# A nanobody interface with UPF0235 protein ENN21_09055

The target is UPF0235 protein ENN21_09055, from unclassified Spirochaetota.

Target sequence: MLPVYRCRPMNNMIMVDIIVSPKSSRQGVRLDDSGRIKVYLNSPPVDGKANEECLKLLSKTLGVAKTMISIERGASGRKKTLKIFGISREELAERIGKADLKK

Starting nanobody, numbered sequentially along the chain: QVQLQESGGGLVAAGGSLRLSCAASGNIFRIEYMGWYRQAPGKERELVASISLDGRTNYADSVKGRFTISRDNAKNTVYLAMASLKPEDTAVYYCAATQRFYVGADLSDEDLYDYWGQGTQVTVSS

All structures and outcomes described here come from computation, not from experiment.

## CDR3 and the neighboring loops

The first mutant combines Leu53 to Gly with Phe101 to Met, and is expected to be a much weaker binder than the starting design. In the nanobody's CDR2, Leu53 only grazes target Arg89. Phe101, in CDR3, rests against the target's Ile14, Val16, Arg89 and Leu92, while its backbone hydrogen-bonds to that of Met15. The mutant has no reliable modelled placement. A flexible methionine may be a poor substitute for a flat ring, although the glycine could also contribute.

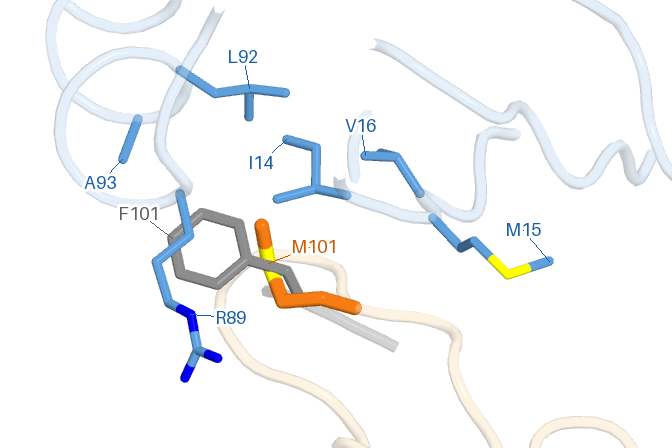
Phe101 to Met near target Ile14, Val16, Arg89 and Leu92, with the old side chain gray, the new one orange and target residues blue. Only one of the repeated predictions is pictured each time, with dashes for its possible hydrogen bonds; the text goes by what most predictions agree on, which may be fewer bonds.

With Arg30 to Lys and Phe101 to Met, the modelled interface deteriorates sharply. Arg30, in CDR1, originally hydrogen-bonds to the target backbone at Met10, Asn11 and Met13. Lysine keeps the charge but lacks arginine's broad array of donors. Again the complex cannot be modelled with confidence, and suspicion falls on the shared Met101, though it is never tested alone.

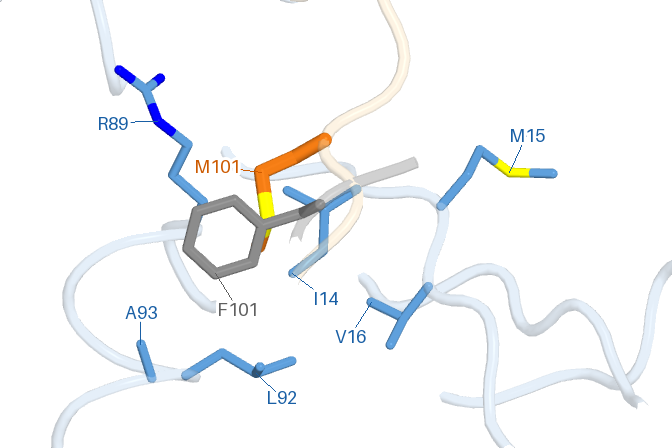
Phe101 to Met beside target Ile14, Met15, Val16 and Leu92.

Pairing Glu32 to Pro with Tyr102 to Glu is computed to be highly unfavorable. The binder's Glu32 forms a salt bridge with target Arg89, and Tyr102 lies against target Gly35 and Arg36. Proline cannot make that bridge, and glutamate replaces a ring with a negative charge near target Asp17. Either could explain why no dependable arrangement emerges, and the starting sequence remains the working design.

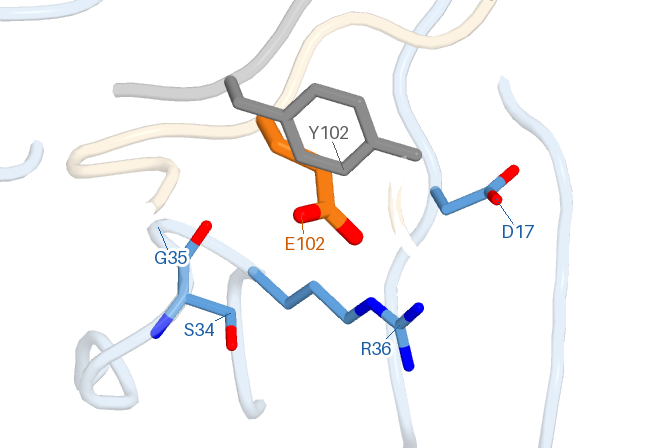
Tyr102 to Glu, overlaid on the earlier pose, with target Asp17, Gly35 and Arg36.

## Around target Ser34

The mutant carrying Phe101 to Tyr and Asp109 to Glu is expected to be a stronger binder. Tyr101 preserves the contacts of phenylalanine, including the backbone bond to target Met15. Further along CDR3, Asp109 hardly reaches target Ser34, whereas the longer glutamate hydrogen-bonds to it. That added reach is a plausible explanation, but the edits are not tested separately. Both enter the working design.

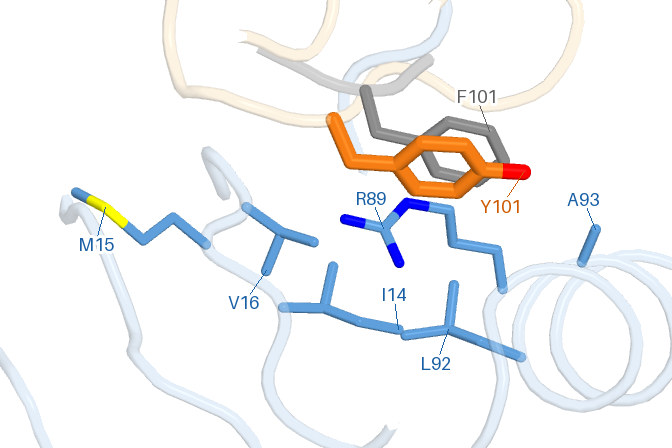
Phe101 to Tyr among target Ile14, Val16, Arg89 and Leu92.

On changing Leu112 to Gln, the modelled interface improves. This CDR3 leucine merely brushes target Ser34 and Arg36, while glutamine forms a hydrogen bond to the backbone of Ser34. An amide appears to suit this polar loop better than a hydrocarbon with little to rest on. Gln112 is carried forward.

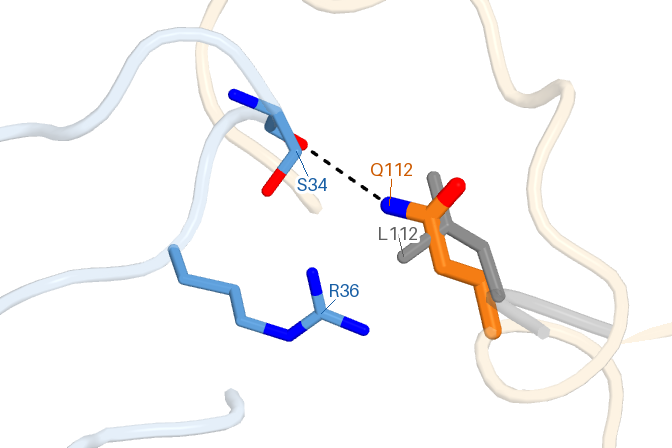
Leu112 to Gln next to target Ser34 and Arg36.

## The middle of CDR3 and its flanks

Tyr101 to His together with Tyr102 to Leu is expected to give a far weaker binder. In the working design, Tyr101 covers the patch around target Ile14 and Leu92, and Tyr102 hydrogen-bonds to target Asp17 while lying against Gly35 and Arg36. Histidine is smaller and more polar, and leucine has neither ring nor hydroxyl. No trustworthy complex is predicted, so the responsibility cannot be divided.

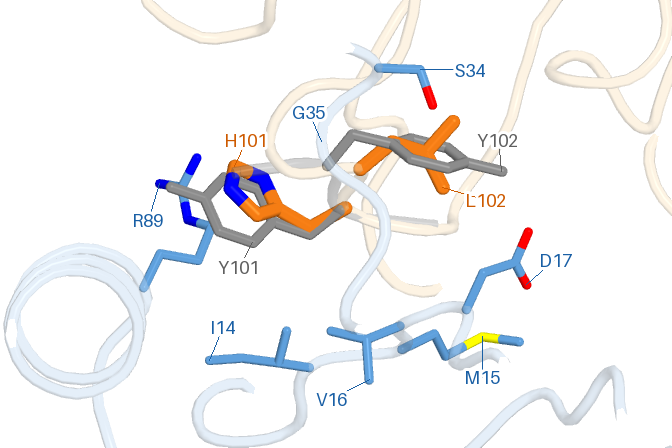
Tyr101 to His and Tyr102 to Leu, overlaid on the earlier pose, with target Ile14, Val16, Asp17 and Gly35.

Combining Phe29 to Ile with Tyr102 to Thr is computed to be strongly unfavorable. The binder's Phe29 touches target Met10, Asn11 and Met13, of which isoleucine retains only Met13. Thr102 still meets target Gly35 but loses Asp17 and Arg36. Both smaller side chains cover less surface, which probably accounts for the decline.

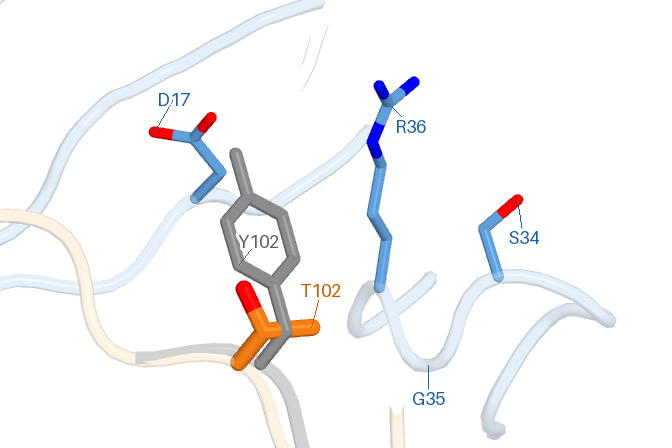
Tyr102 to Thr near target Asp17, Gly35 and Arg36.

The modelled interface deteriorates greatly with Tyr101 to Ile and Asp111 to Phe, and the nanobody's position becomes uncertain. Isoleucine is hydrophobic, but its branched shape may not cover the patch that the ring does. Meanwhile, phenylalanine cannot reproduce the salt bridge from the binder's Asp111 to target Arg36.

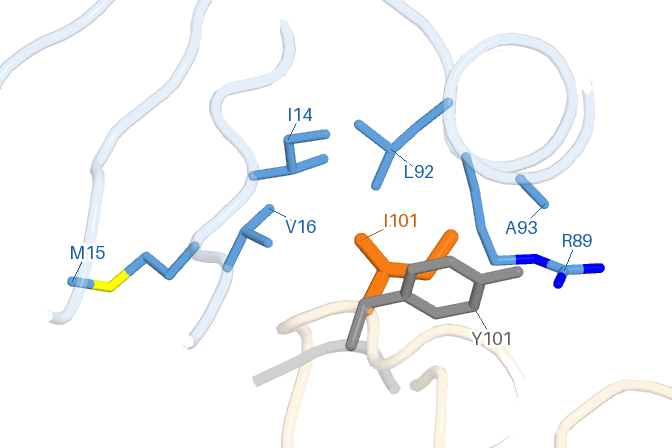
Tyr101 to Ile beside target Ile14, Val16, Arg89 and Leu92.

A mutant with Phe29 to Tyr and Gln112 to Leu is expected to be a weaker binder. Tyr29 keeps target Met10 and Met13 but loses Asn11. Leu112 gives up the bond to the target's Ser34 backbone and only skims Arg36. Since this reverses an edit that helped on its own, position 112 could explain the result without any penalty from Tyr29.

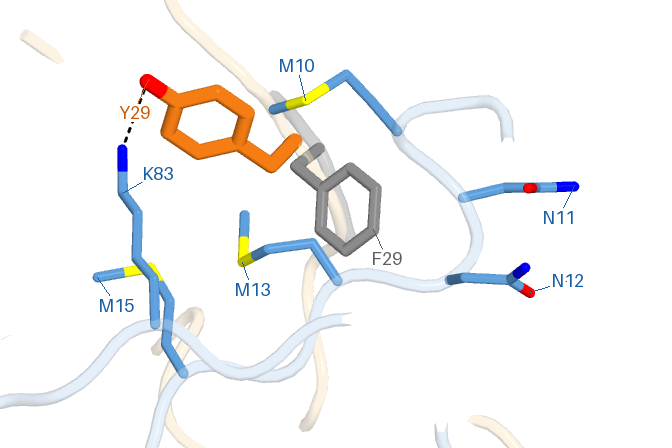
Phe29 to Tyr against target Met10, Asn11 and Met13.

Tyr102 to Phe, made with Leu107 to Val, is computed to be favorable. Phe102 loses the hydrogen bond to target Asp17 but still lies against Asp17, Gly35 and Arg36, so the hydroxyl appears dispensable. Neither leucine nor valine at binder position 107 contacts the target consistently. The binder's Arg100 gains contact with target Met15, although it also comes near the like-charged Arg36. A subtle resettling of CDR3 may be responsible, with neither edit creditable alone. Both join the working design.

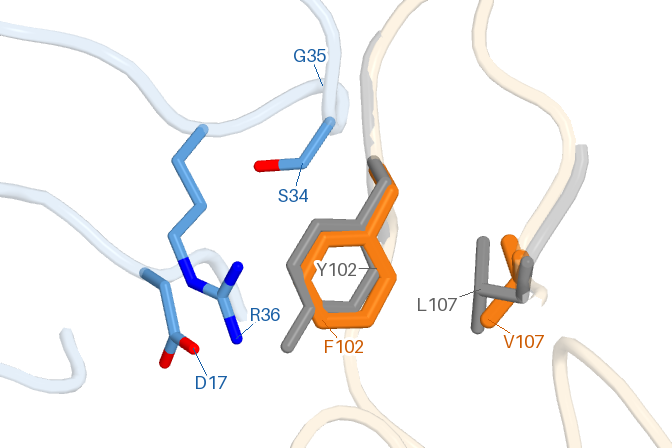
Tyr102 to Phe and Leu107 to Val, with target Asp17, Ser34, Gly35 and Arg36.

When Asp111 to Tyr is the only edit, the modelled interface deteriorates. The aspartate now forms salt bridges with target Arg36 and Lys79. Tyrosine instead hydrogen-bonds to target Ser34 and leans on Arg36, while the binder also loses the Glu109 bridge to Arg36 and the Arg100 contact with Met15. Neutral contacts seem not to make up for charge pairing on this basic surface.

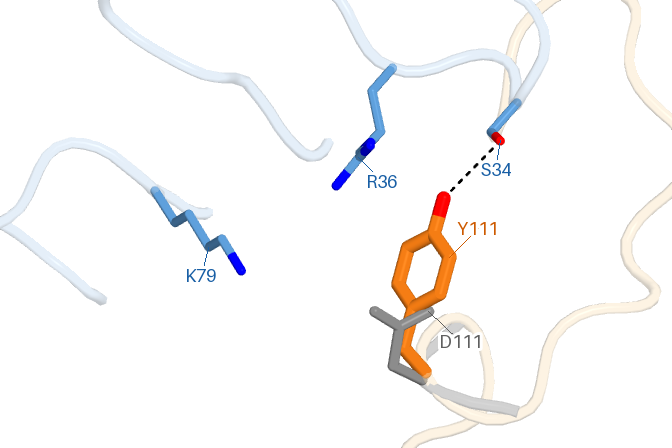
Asp111 to Tyr near target Ser34, Arg36 and Lys79.

## Along the target's Ile14 to Asp17 strand

The single edit Tyr101 to Asn is expected to produce a much weaker binder, with no convincing placement on the target. Asparagine could in principle keep the backbone bond to target Met15, but it is too short and polar to replace a ring against Ile14, Val16, Arg89 and Leu92. This isolated edit suggests that the backbone pairing needs support from side-chain packing.

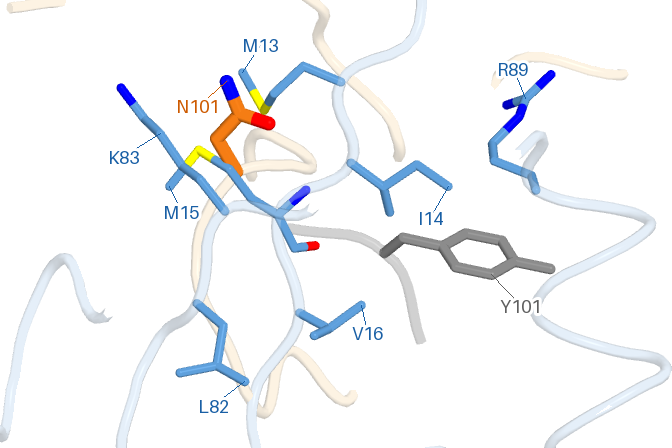
Tyr101 to Asn, overlaid on the earlier pose, with target Ile14, Met15, Val16 and Arg89.

Arg100 to Leu with Ala105 to Arg is computed to be very unfavorable. The binder's Arg100 stretches across target Met15, Asp17 and Thr81 and makes a salt bridge with Asp17, while Ala105 sits against target Ser34. Leucine removes the bridging charge, and arginine brings bulk to a site occupied by a methyl group. The resulting model is too uncertain to distinguish these effects.

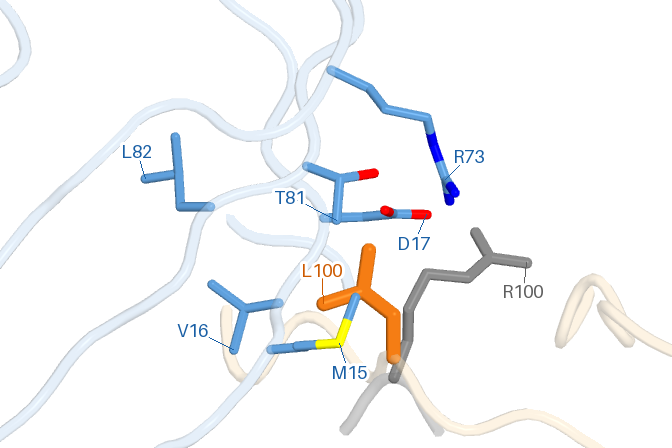
Arg100 to Leu, overlaid on the earlier pose, with target Met15, Asp17 and Thr81.

## The periphery of the site

With Arg30 to Glu and Asp111 to Val, the modelled interface deteriorates severely. Glu30 turns a like-charge encounter with target Arg89 into a salt bridge, but forfeits the hydrogen bonds to the target backbone at Asn11 and Met13. Val111 makes no persistent contact in place of the bridges to target Arg36 and Lys79. The nanobody shifts, and its Phe102 leaves target Asp17 and Gly35. The new charge pair apparently cannot offset the combined losses.

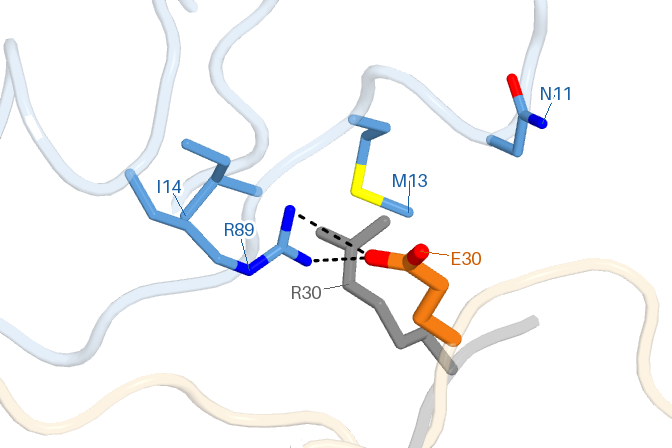
Arg30 to Glu with target Asn11, Met13 and Arg89.

Leu53 to Gln is computed to be roughly neutral. The leucine has only a glancing contact with target Arg89, and glutamine has no lasting one. The binder's Arg30 gains contact with Arg89 but loses its bond to the target's Met13 backbone. Position 53 seems to contribute little, and the working design keeps leucine.

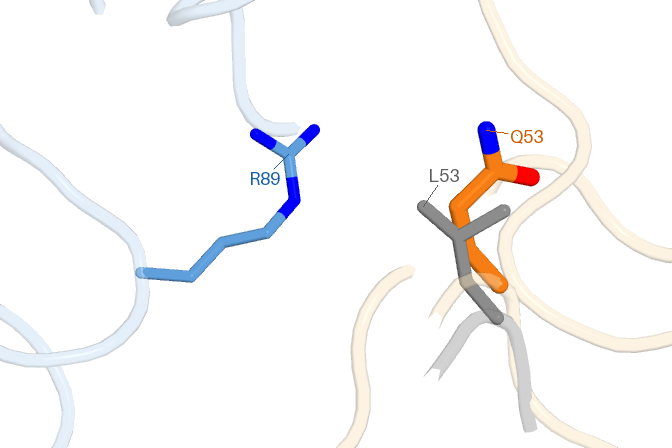
Leu53 to Gln near target Arg89.

The mutant with Phe102 to Ser and Gln112 to Tyr is expected to be a far weaker binder. Serine retains none of the ring's contacts, and Tyr112 trades the bond to target Ser34 for faint contact with Asp17 and Arg36. The binder's Val103 also loses its backbone hydrogen bond to target Gly35, and Ala105 leaves Ser34. Together the edits appear to loosen this whole stretch of CDR3.

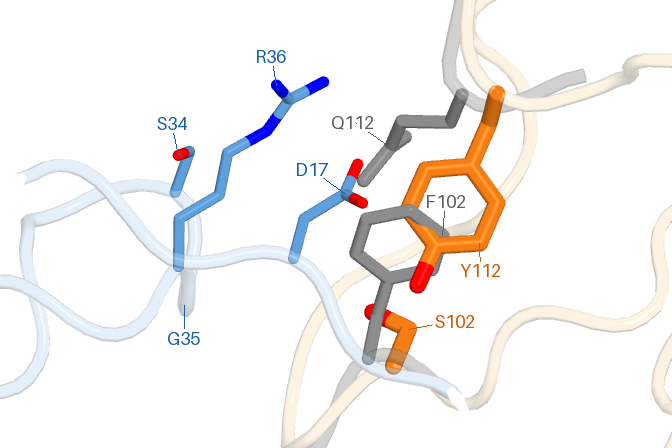
Phe102 to Ser and Gln112 to Tyr, with target Asp17, Ser34, Gly35 and Arg36.

Ala105 to His is computed to be unfavorable. Where alanine touches only target Ser34, histidine reaches Asp33, Ser34 and Gly35 and hydrogen-bonds to the Asp33 backbone. These contacts do not explain the result. Crowding, or the cost of burying a polar ring, is a possibility.

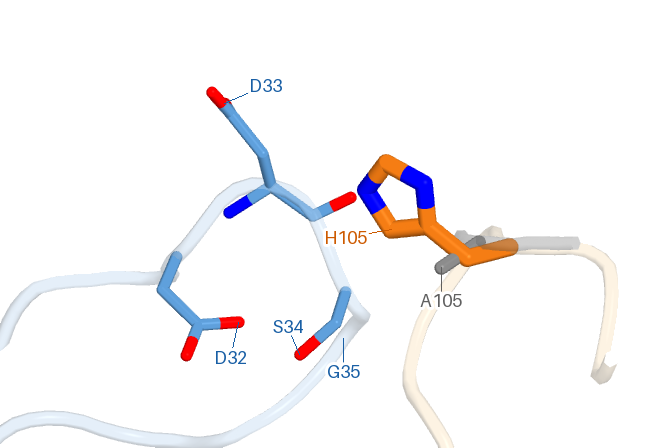
Ala105 to His beside target Asp33, Ser34 and Gly35.

## Facing target Met15 and Arg89

Arg30 to Phe combined with Tyr101 to Lys makes the modelled interface deteriorate drastically, leaving no credible arrangement. Phenylalanine has no side-chain donors for the target backbone at Asn11 and Met13. Lysine would bring a positive charge to the largely nonpolar patch under Tyr101, close to target Arg89. Either edit could be disruptive.

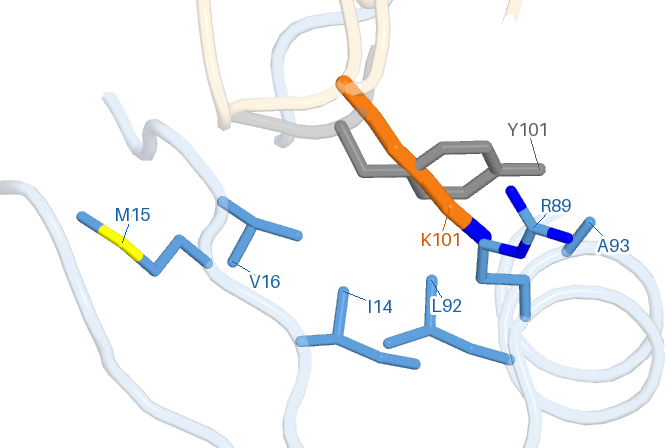
Tyr101 to Lys, overlaid on the earlier pose, with target Ile14, Val16, Arg89 and Leu92.

Arg100 to Asn alone is expected to yield a much weaker binder. The short, neutral side chain loses the salt bridge to target Asp17 and makes only slight contact with Met15, Val16, Asp17 and Thr81. The nanobody moves, and its Tyr101 parts from target Val16. Arginine's length and charge thus seem to outweigh its proximity to target Arg36 and Arg73.

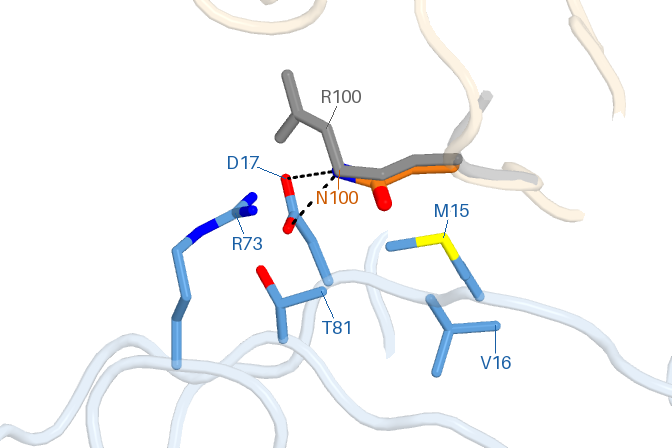
Arg100 to Asn with target Met15, Val16, Asp17 and Thr81.

## The interface as a whole

The best design overall carries Phe101 to Tyr, Tyr102 to Phe, Leu107 to Val, Asp109 to Glu and Leu112 to Gln. Its interface is modelled with confidence, and it is expected to be a much stronger binder than the starting nanobody.

Final sequence: QVQLQESGGGLVAAGGSLRLSCAASGNIFRIEYMGWYRQAPGKERELVASISLDGRTNYADSVKGRFTISRDNAKNTVYLAMASLKPEDTAVYYCAATQRYFVGADVSEEDQYDYWGQGTQVTVSS

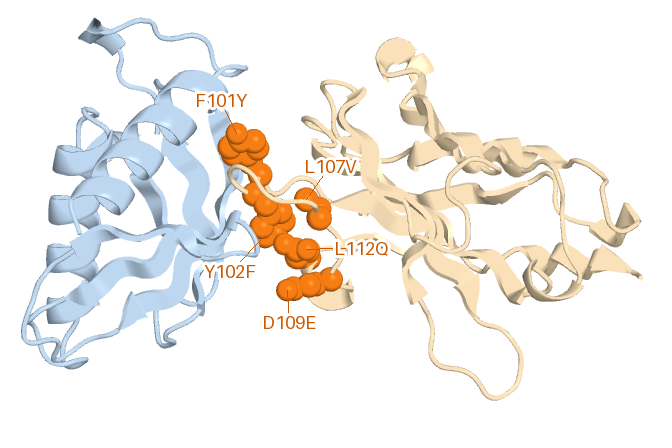
The final complex, with the target pale blue, the binder pale orange and the side chains that differ from the start as orange spheres.

The predictions favor an interface centered on binder positions 100 to 103. Arginine at 100 spans the target's strands and pairs with Asp17. Tyrosine or phenylalanine at 101 covers target Ile14, Val16, Arg89 and Leu92. Another aromatic ring at 102 lies against target Gly35 and Arg36, although its replacements are only tested alongside other edits. Val103, never varied, meets target Leu31 and Ala93. Backbone hydrogen bonds from binder positions 101 and 103 to target Met15 and Gly35 complete this core.

Around it, the models favor acidic side chains facing the target's basic ones: Glu109 with Arg36, Asp111 with Arg36 and Lys79, Glu32 with Arg89, and the untested Asp114 with Arg73. Binder Gln112 and Arg30 supply hydrogen bonds to the target backbone, Phe29 rests on target Met13, and a small alanine suits position 105.

The predictions argue against shortening the binder's Arg100, giving up the rings at 101 and 102, neutralizing Asp111 or adding bulk at 105. They also caution against trading an established interaction for a new one, since several mutants gain a hydrogen bond or salt bridge and are still expected to bind more weakly.